# Reading the interface on a DUF6916 domain

This site asks a binder to do two things at once. Its middle is greasy, with an exposed aromatic ring and a loop rich in leucine and proline. Around that lie polar side chains and stretches of open backbone, which want hydrogen-bonding partners. A binder that is only oily leaves the rim unsatisfied, and one that is only polar wastes the center.

The target is the DUF6916 domain-containing protein from Pararhodospirillum photometricum, and the binder is a 94-residue miniprotein. The structures here are computed models, and every statement about binding is a prediction drawn from them, not a measurement.

Target sequence: MNLSNPPAWRESMSQPKPLDKSLADLTSADFAPGVAQPWTLVTPQLDIPLILESATEQAHAPAPTLRKPFSLMFHTQEMRYPPQGTYVLRQDDLGAVEVFVVPLGPLLGQPDVFRYQVCFN

Starting binder: SELRLGGPALRAVDFDPKDAAVVAALERRVAAGYASLDPHSAEQLRRENPALGPPRVSGVELRRLSDDTVAVVIRFTFEDGSVIDQQIEYQIPR

Structure prediction before any mutation:
Amino acid sequence: MNLSNPPAWRESMSQPKPLDKSLADLTSADFAPGVAQPWTLVTPQLDIPLILESATEQAHAPAPTLRKPFSLMFHTQEMRYPPQGTYVLRQDDLGAVEVFVVPLGPLLGQPDVFRYQVCFN
Amino acid sequence: SELRLGGPALRAVDFDPKDAAVVAALERRVAAGYASLDPHSAEQLRRENPALGPPRVSGVELRRLSDDTVAVVIRFTFEDGSVIDQQIEYQIPR
Repeated sequence: MNLSNPPAWRESMSQPKPLDKSLADLTSADFAPGVAQPWTLVTPQLDIPLILESATEQAHAPAPTLRKPFSLMFHTQEMRYPPQGTYVLRQDDLGAVEVFVVPLGPLLGQPDVFRYQVCFN
Repeated sequence: SELRLGGPALRAVDFDPKDAAVVAALERRVAAGYASLDPHSAEQLRRENPALGPPRVSGVELRRLSDDTVAVVIRFTFEDGSVIDQQIEYQIPR
């Protein structure tokens, strides 16, 4: 018997969201509304709650035909973490994107705050 | 300056920032940690730059940015000769 309501992830996919574009078309502006907001890092072992600290754009593209590089910095109090790899980042209002994620470990002076970096080039 | 290949990803939680032996181990681990290009990093670049074709790693450099920060700079060269440098910054324990 089919469910009368679609699953939550399917409902997100049925409506256009800011992150519903190719990686080539994303810019730091697509992530800016998510700053200071909760995100989820989806891994095979657990979902990790994140807060997006910043979306930082470099001043210049590496070439006139290329996108300006930008990076995202996240933090969490979850100390269990995945290896460096490709995972889904999800935000309730913005949608989801599958990206290469680098765990950076504890923040200096705050050993219970863990950070993650995502770079777009 | 010579580019060096690194090893596997570094886990910052495994070290004491005030231990000089740990700082040295961090530098060695970062220098060794990217030896073969993380395939996820290359795939990310392909997805971000599909018009450039597949990238290859043409260099890896470990660069100390400050007393508490190290950058791993991975140089990717594409078939058309384009070069993109990916920089990942790691904090060194104090």

## The starting contacts

In the starting model, the binder's helix 2 and the loop before it cover the target's F100, with H40, S41 and Q44 all packing there. Further along, E48 forms a salt bridge with the target's R67. The binder's strand 5 runs past V102 and L104 toward L108. Each round below changes the best design so far, and a variant takes over that role only if it is predicted to bind better.

## Strand 5 and the outer strand

Round 1 makes two swaps near the end of the binder: D to S at position 85, in strand 5, and P to A at position 93, in the last loop. D85 grazes the target's N121, and P93 grazes L108. The variant is built from the starting design, and toward the target it is modelled as the weaker binder. S85 still grazes N121, but A93 has no steady contact, and nearby I84 loses its packing on L66. Alanine is smaller than proline and lacks its rigid ring, which may cost the contact with L108, though the two swaps cannot be separated.

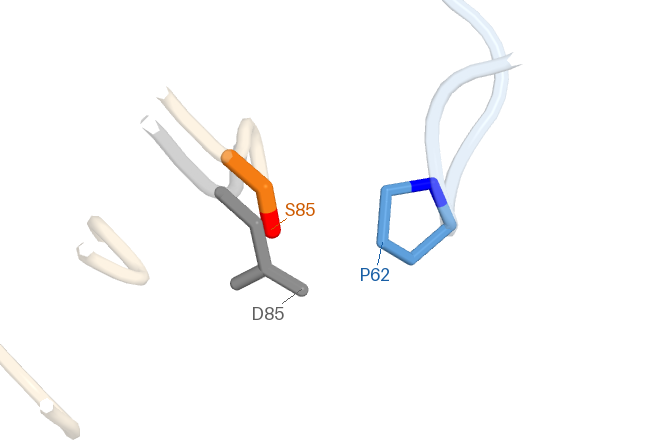
Close-up of the D to S swap at position 85, with the old side chain in gray, the new one in orange and the target's P62 in blue. These views use one predicted model apiece and draw its polar contacts as dashes; some don't hold up in repeat predictions, and the text doesn't count them.

Round 2 turns to the binder's strand 2, with A to M at position 9 and R to Y at position 11. Neither old residue has a steady contact with the target. For binding to the target, the pair is predicted to be severely harmful. The model finds no pose it can trust, so there are no new contacts to read, and the old ones do not explain the fall.

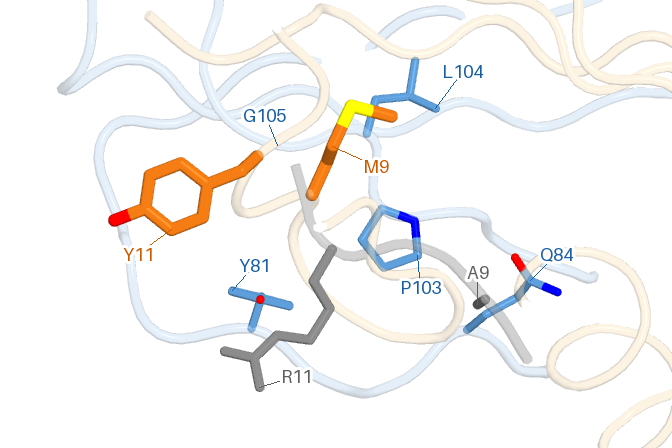
Close-up of A to M at position 9 and R to Y at position 11, laid onto the earlier design's pose, with the target's Y81, Q84, P103, L104 and G105.

## Around F100

Round 3 combines P to V at position 8 in strand 2, S to A at position 41 in helix 2, and I to V at position 92 near the end of the chain. S41 packs on the target's F100, I92 grazes L108, and P8 touches nothing steadily. With these swaps, the binder is expected to bind more tightly, so all three are kept. A41 still packs on F100, V92 still grazes L108, and L37 now packs on F100 too. Losing a polar hydroxyl beside an aromatic ring may help, but the gain belongs to the trio.

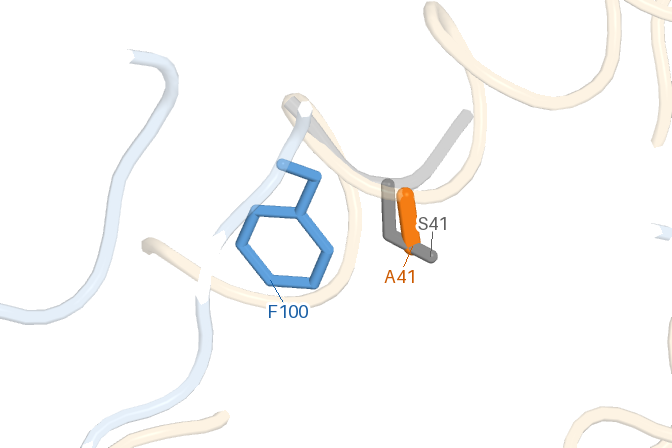
Close-up of the S to A swap at position 41, with the target's F100.

Round 4 tries H to L at position 40, in the loop before helix 2, and E to S at position 89, in strand 5. H40 packs on the target's G85 and F100 and hydrogen-bonds to T86, while E89 uses its backbone to hydrogen-bond to Q117. In this variant, recognition of the target is predicted to be much poorer, and no reliable pose emerges. Leucine is greasy but cannot replace histidine's hydrogen bond, which may be part of the loss. The share due to position 89 is unknown.

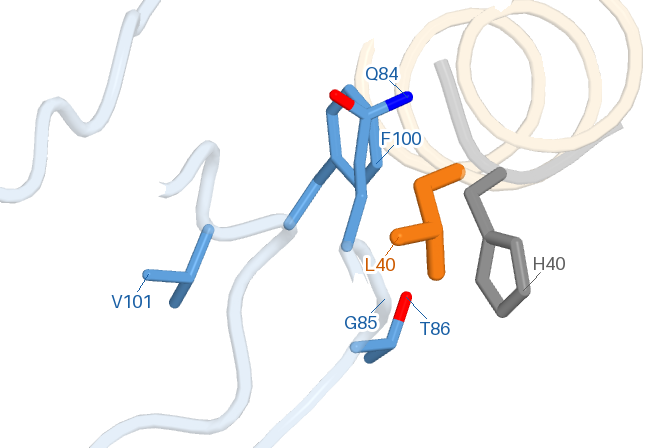
Close-up of the H to L swap at position 40, laid onto the earlier design's pose, with the target's Q84, G85, T86, F100 and V101.

Round 5 returns to position 93 with a single swap, P to V. The proline still only grazes the target's L108. Carrying valine there, the binder is probably far weaker than the best design so far, and the model cannot place it with confidence. Valine is greasy too, so lost oiliness is a poor explanation. Like alanine, though, it lacks proline's rigid ring, and that stiffness may be what counts.

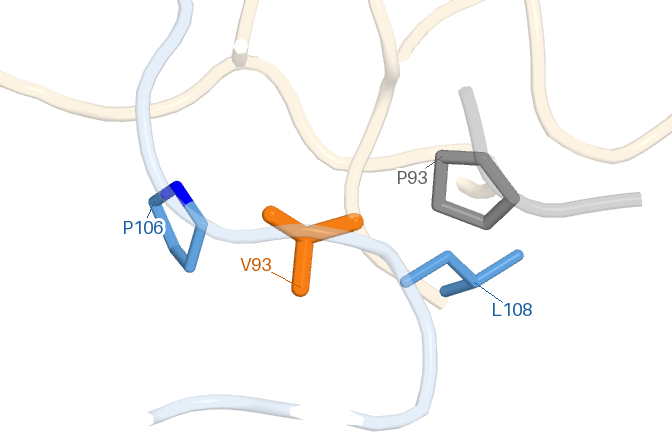
Close-up of the P to V swap at position 93, laid onto the earlier design's pose, with the target's P106 and L108.

Round 6 changes three helix 2 residues: A to H at position 41, Q to K at position 44 and L to M at position 45. A41 packs on the target's F100. Q44 packs on V99 and F100, and its side chain hydrogen-bonds to the backbone of F100 and C119. L45 packs on N121. The variant is built from the best design so far, and toward the target it is predicted to be much the weaker binder, with no dependable pose. Histidine is far bulkier than alanine and lysine adds a charge, so either could disturb this close-packed patch, but the trio does not say which matters.

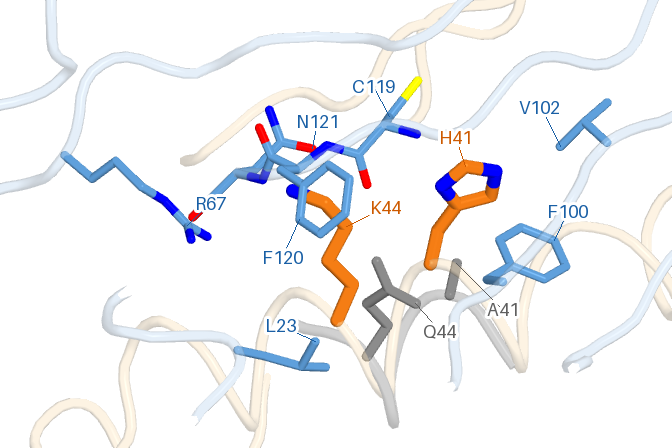
Close-up of A to H at position 41 and Q to K at position 44, laid onto the earlier design's pose, with the target's L23, R67, F100, V102, C119, F120 and N121.

Round 7 pairs a helix 1 swap, R to E at position 29, with two in strand 5, Q to I at position 87 and Y to F at position 90. R29 grazes the target's L104, Y90 packs on it, and Q87 hydrogen-bonds to Q117 through its backbone. For binding to the target, this set is predicted to be strongly harmful, and the modelled complex is left without a clear arrangement. Reversing the charge at position 29 is the most drastic change, so it is a natural suspect, but only a suspect.

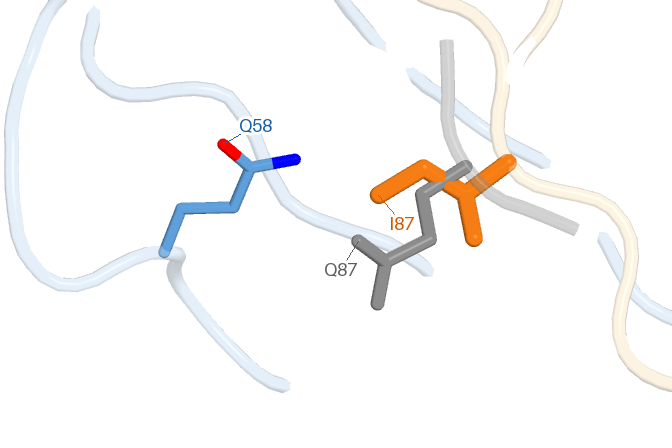
Close-up of the Q to I swap at position 87, laid onto the earlier design's pose, with the target's Q58.

Round 8 is a lone swap, L to M at position 37, at the end of helix 1. L37 packs on the target's F100. With methionine there, the binder is expected to bind far less tightly, and its pose is too uncertain to read. Both side chains are greasy and similar in size. Methionine is the more flexible, which may weaken the fit, but the contacts do not account for so large a fall.

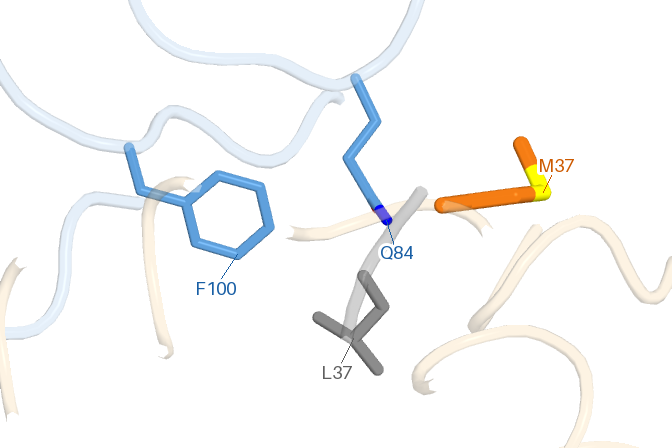
Close-up of the L to M swap at position 37, laid onto the earlier design's pose, with the target's Q84 and F100.

## From N121 to V102

Round 9 makes strand 5 more polar: I to S at position 84, I to D at position 88 and Y to K at position 90. These residues pack on the target's N121, V102 and L104 respectively. In this variant, recognition of the target is predicted to be much poorer, with no pose worth trusting. Charges facing V102 and L104 would find little to pair with, a likely reason for the loss, though the three swaps are not tested apart.

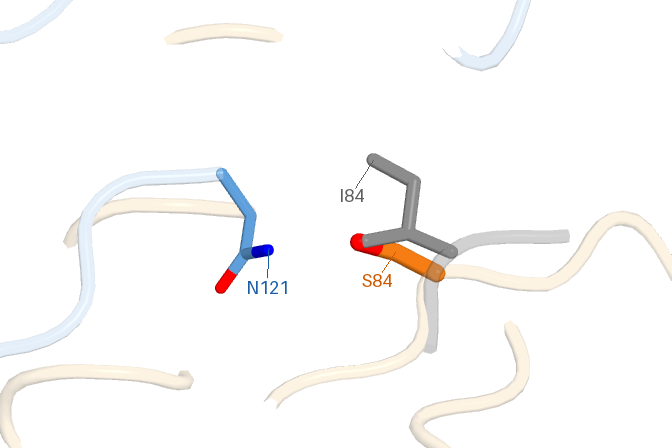
Close-up of the I to S swap at position 84, laid onto the earlier design's pose, with the target's N121.

Round 10 swaps P to Q at position 50, in the loop after helix 2, where the proline grazes the target's A24. Carrying glutamine, the binder is probably much weaker than the best design so far, and the model does not settle on an answer. The lost contact is too small to explain this. Glutamine is polar and more flexible, so a looser loop is one possibility.

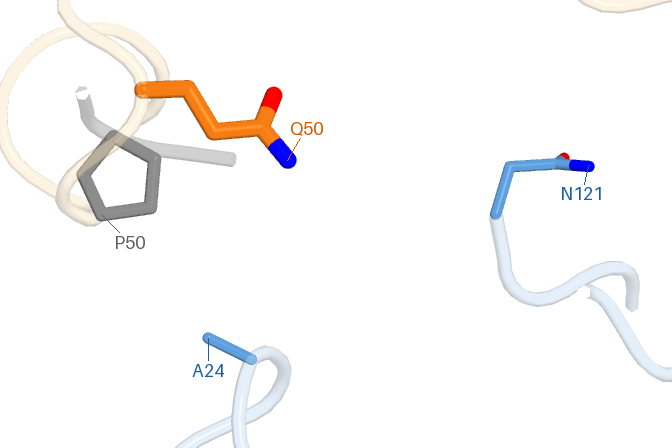
Close-up of the P to Q swap at position 50, laid onto the earlier design's pose, with the target's A24 and N121.

Round 11 brings E to Q at position 48 in helix 2, V to L at position 57 in strand 3 and Q to R at position 91 in strand 5. E48 packs on the target's L23, F120 and N121, pairs with R67 in a salt bridge, and hydrogen-bonds to the backbone of N121. Q91 packs on L108 and hydrogen-bonds to its backbone, while V57 has no steady contact. The variant is built from the best design so far, and toward the target it is computed to be much the weaker binder, again without a firm pose. Neutral glutamine cannot form a salt bridge with R67, which probably hurts, but the arginine may contribute as well.

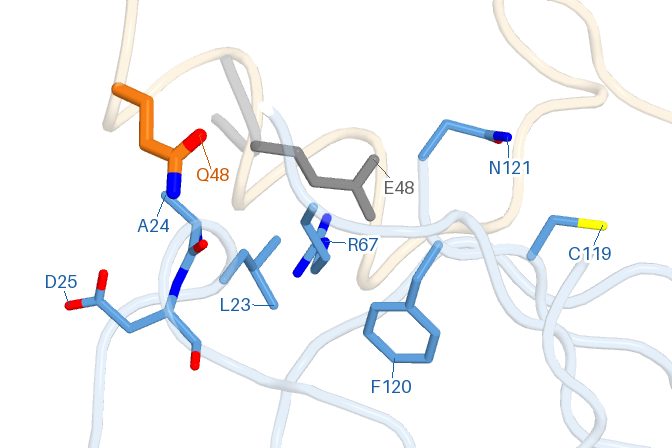
Close-up of the E to Q swap at position 48, laid onto the earlier design's pose, with the target's L23, A24, D25, R67, C119, F120 and N121.

Round 12 places a proline in helix 1, A to P at position 35. The alanine has no steady contact with the target. For binding to the target, the swap is predicted to be beneficial, and it is kept. P35 packs on V102, and D38 now packs on F100. In exchange, L37 loses its packing on F100, and H40 loses both its packing on G85 and its hydrogen bond to T86. Proline offers more greasy surface than alanine, which suits V102.

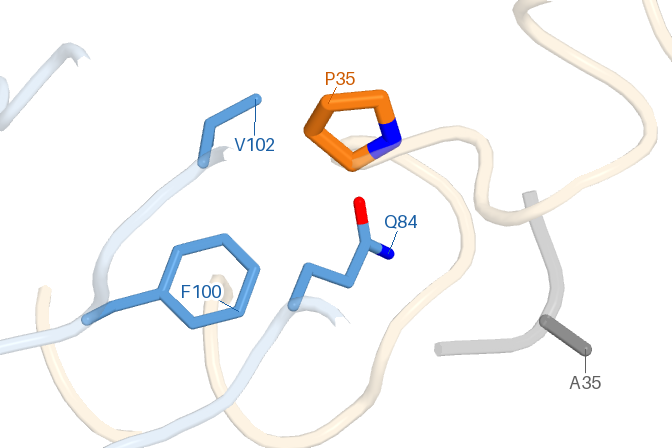
Close-up of the A to P swap at position 35, with the old binder laid onto the new pose and the target's Q84, F100 and V102.

Round 13 tests R to T at position 29, P to Y at position 35 and I to F at position 88. R29 now hydrogen-bonds to the backbone of the target's L104, while P35 and I88 both pack on V102. With these swaps, the binder is expected to bind far less tightly, and no convincing pose results. Two large aromatic rings may crowd V102, and threonine is much shorter than arginine, but the blame cannot be divided.

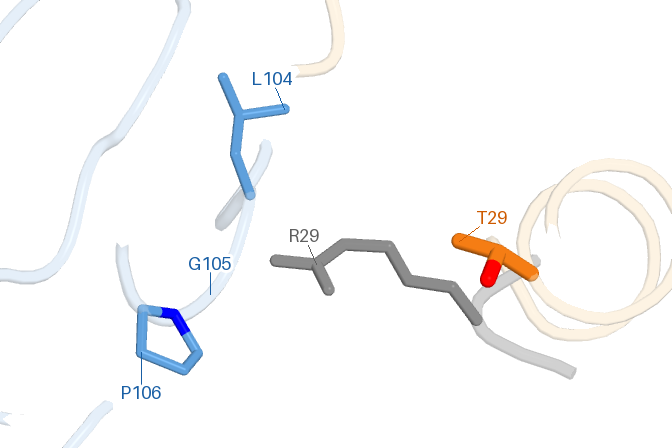
Close-up of the R to T swap at position 29, laid onto the earlier design's pose, with the target's L104, G105 and P106.

## Q117, Q84 and the L108 rim

Round 14 swaps Q to E at position 87, in strand 5, where the backbone hydrogen-bonds to the target's Q117. In this variant, recognition of the target is predicted to be poorer. The binder sits in a different pose, and E87 has no steady contact. The swap adds a negative charge but leaves the backbone's chemistry alone, so the contacts show the bond being lost without showing why.

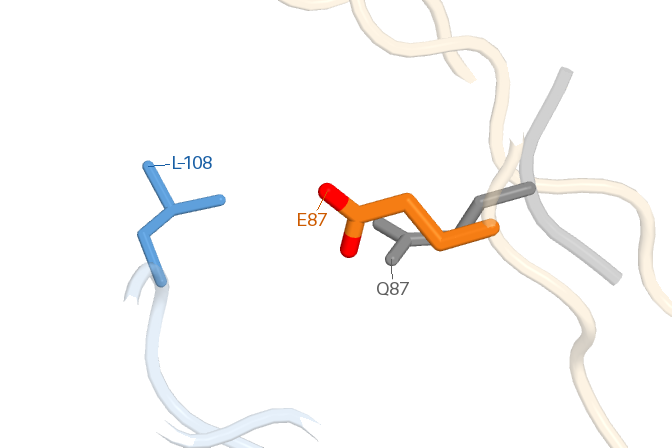
Close-up of the Q to E swap at position 87, with the old binder laid onto the new pose and the target's L108.

Round 15 removes one hydroxyl and adds another: Y to F at position 34 in helix 1, and A to S at position 42 in helix 2. Y34 grazes the target's Q84, and A42 has no steady contact. Carrying both, the binder is probably far weaker than the best design so far, and its placement cannot be trusted. Phenylalanine gives up polarity near a polar glutamine, but so slight a contact hardly explains the size of the drop.

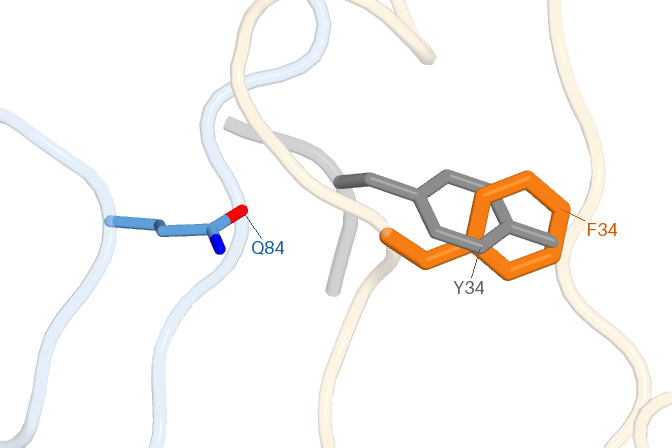
Close-up of the Y to F swap at position 34, laid onto the earlier design's pose, with the target's Q84.

Round 16 joins A to E at position 21, in helix 1, with V to L at position 57, the strand 3 swap already seen in round 11. Neither old residue has a steady contact. The variant is built from the best design so far, and toward the target it is predicted to be the stronger binder, so both swaps are kept. E21 packs on L108, L26 packs on L107, and H40 recovers its packing on G85 and its hydrogen bond to T86, while D38 lets go of F100. L57 still touches nothing steadily. Glutamate's longer side chain probably reaches L108 where alanine could not, but the gain is shared by the pair.

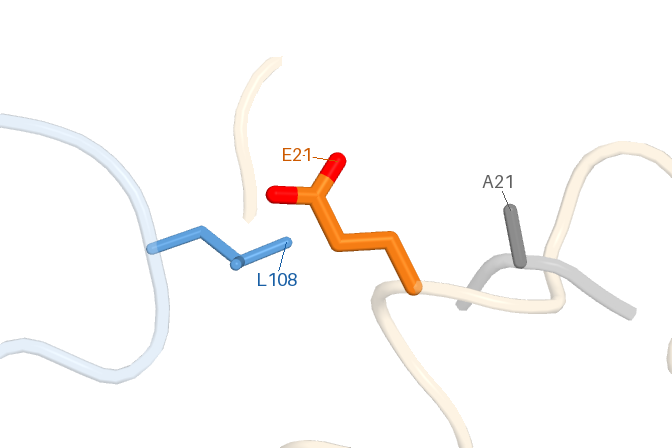
Close-up of the A to E swap at position 21, with the target's L108.

Round 17 swaps G to L at position 33, in helix 1, where the glycine's backbone hydrogen-bonds to the target's Q84. For binding to the target, this is predicted to be harmful. L33 packs on P103, and Y34 gains packing on Q84 and V102. But the bond from position 33 is gone, as is S36's hydrogen bond to Q84, and E21 and L26 come away from L108 and L107. The bulk of leucine probably shifts the helix, trading several contacts for a few new greasy ones.

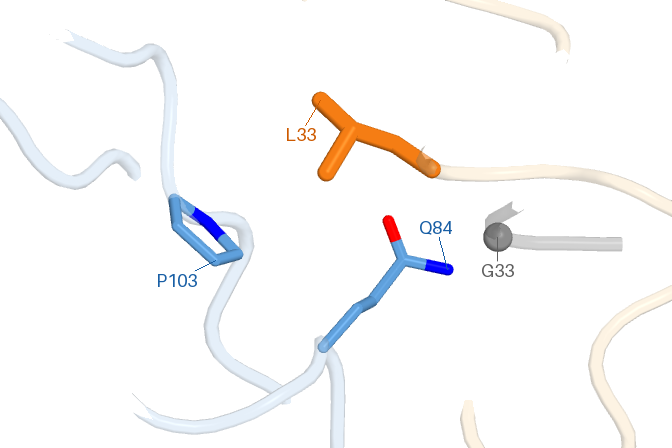
Close-up of the G to L swap at position 33, with the target's Q84 and P103.

Round 18 revisits position 89 with E to N alone. The glutamate's backbone hydrogen-bonds to the target's Q117. With asparagine, the binder is expected to bind far less tightly, and the model offers no secure pose. Asparagine, like the serine of round 4, is shorter and uncharged. That may matter, but the glutamate side chain has no listed contact to prove it.

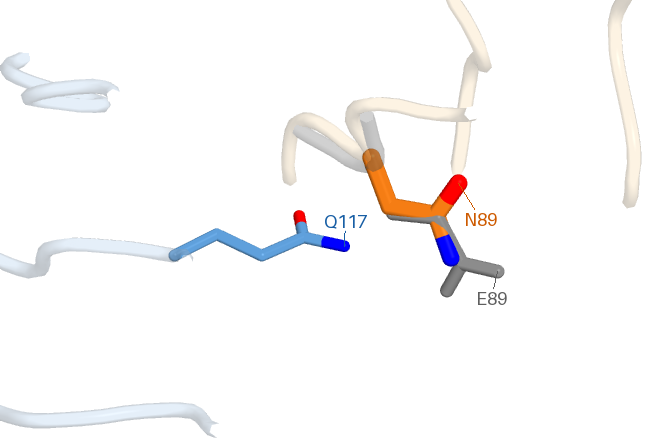
Close-up of the E to N swap at position 89, laid onto the earlier design's pose, with the target's Q117.

## What this target wants from a binder

The best design overall is the one from round 16. It carries P8V, A21E, A35P, S41A, V57L and I92V, and is predicted to bind far better than the start.

Final binder: SELRLGGVALRAVDFDPKDAEVVAALERRVAAGYPSLDPHAAEQLRRENPALGPPRLSGVELRRLSDDTVAVVIRFTFEDGSVIDQQIEYQVPR

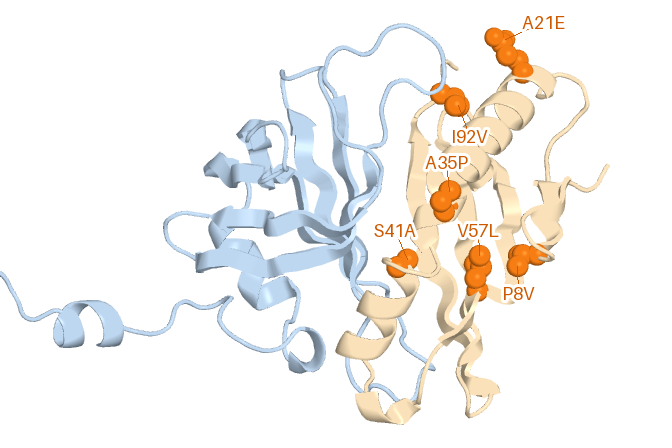
The whole final complex, with the target in pale blue, the binder in pale orange and the side chains that differ from the start as orange spheres.

The predictions favor a small residue at position 41 against F100, with Q44 beside it to pack and to hydrogen-bond to the backbone of F100 and C119. Histidine at 41 and lysine at 44 fail, though only together. At the far end of helix 2, an acid at position 48 suits R67, and its neutral replacement appears only in a losing set.

The loop from L104 to L108 favors greasy contact from L26 and Y90, reach from E21, and a long, positively charged R29 that hydrogen-bonds to backbone. Both replacements for R29 sit in losing sets. P93 looks worth keeping, since valine alone does great harm there. I88 suits V102, and both a charge and a larger ring at that position belong to failed combinations.

Along strand 5, positions 87 and 89 meet Q117 through their backbones, yet their side chains are not free to change: Q87E and E89N each lose on their own. G33 should stay small beside Q84.

The main things to avoid are charge against the greasy center, bulk where the helix lies close, and casual changes at L37 or P50, where single swaps are predicted to be very costly for reasons the contacts leave open.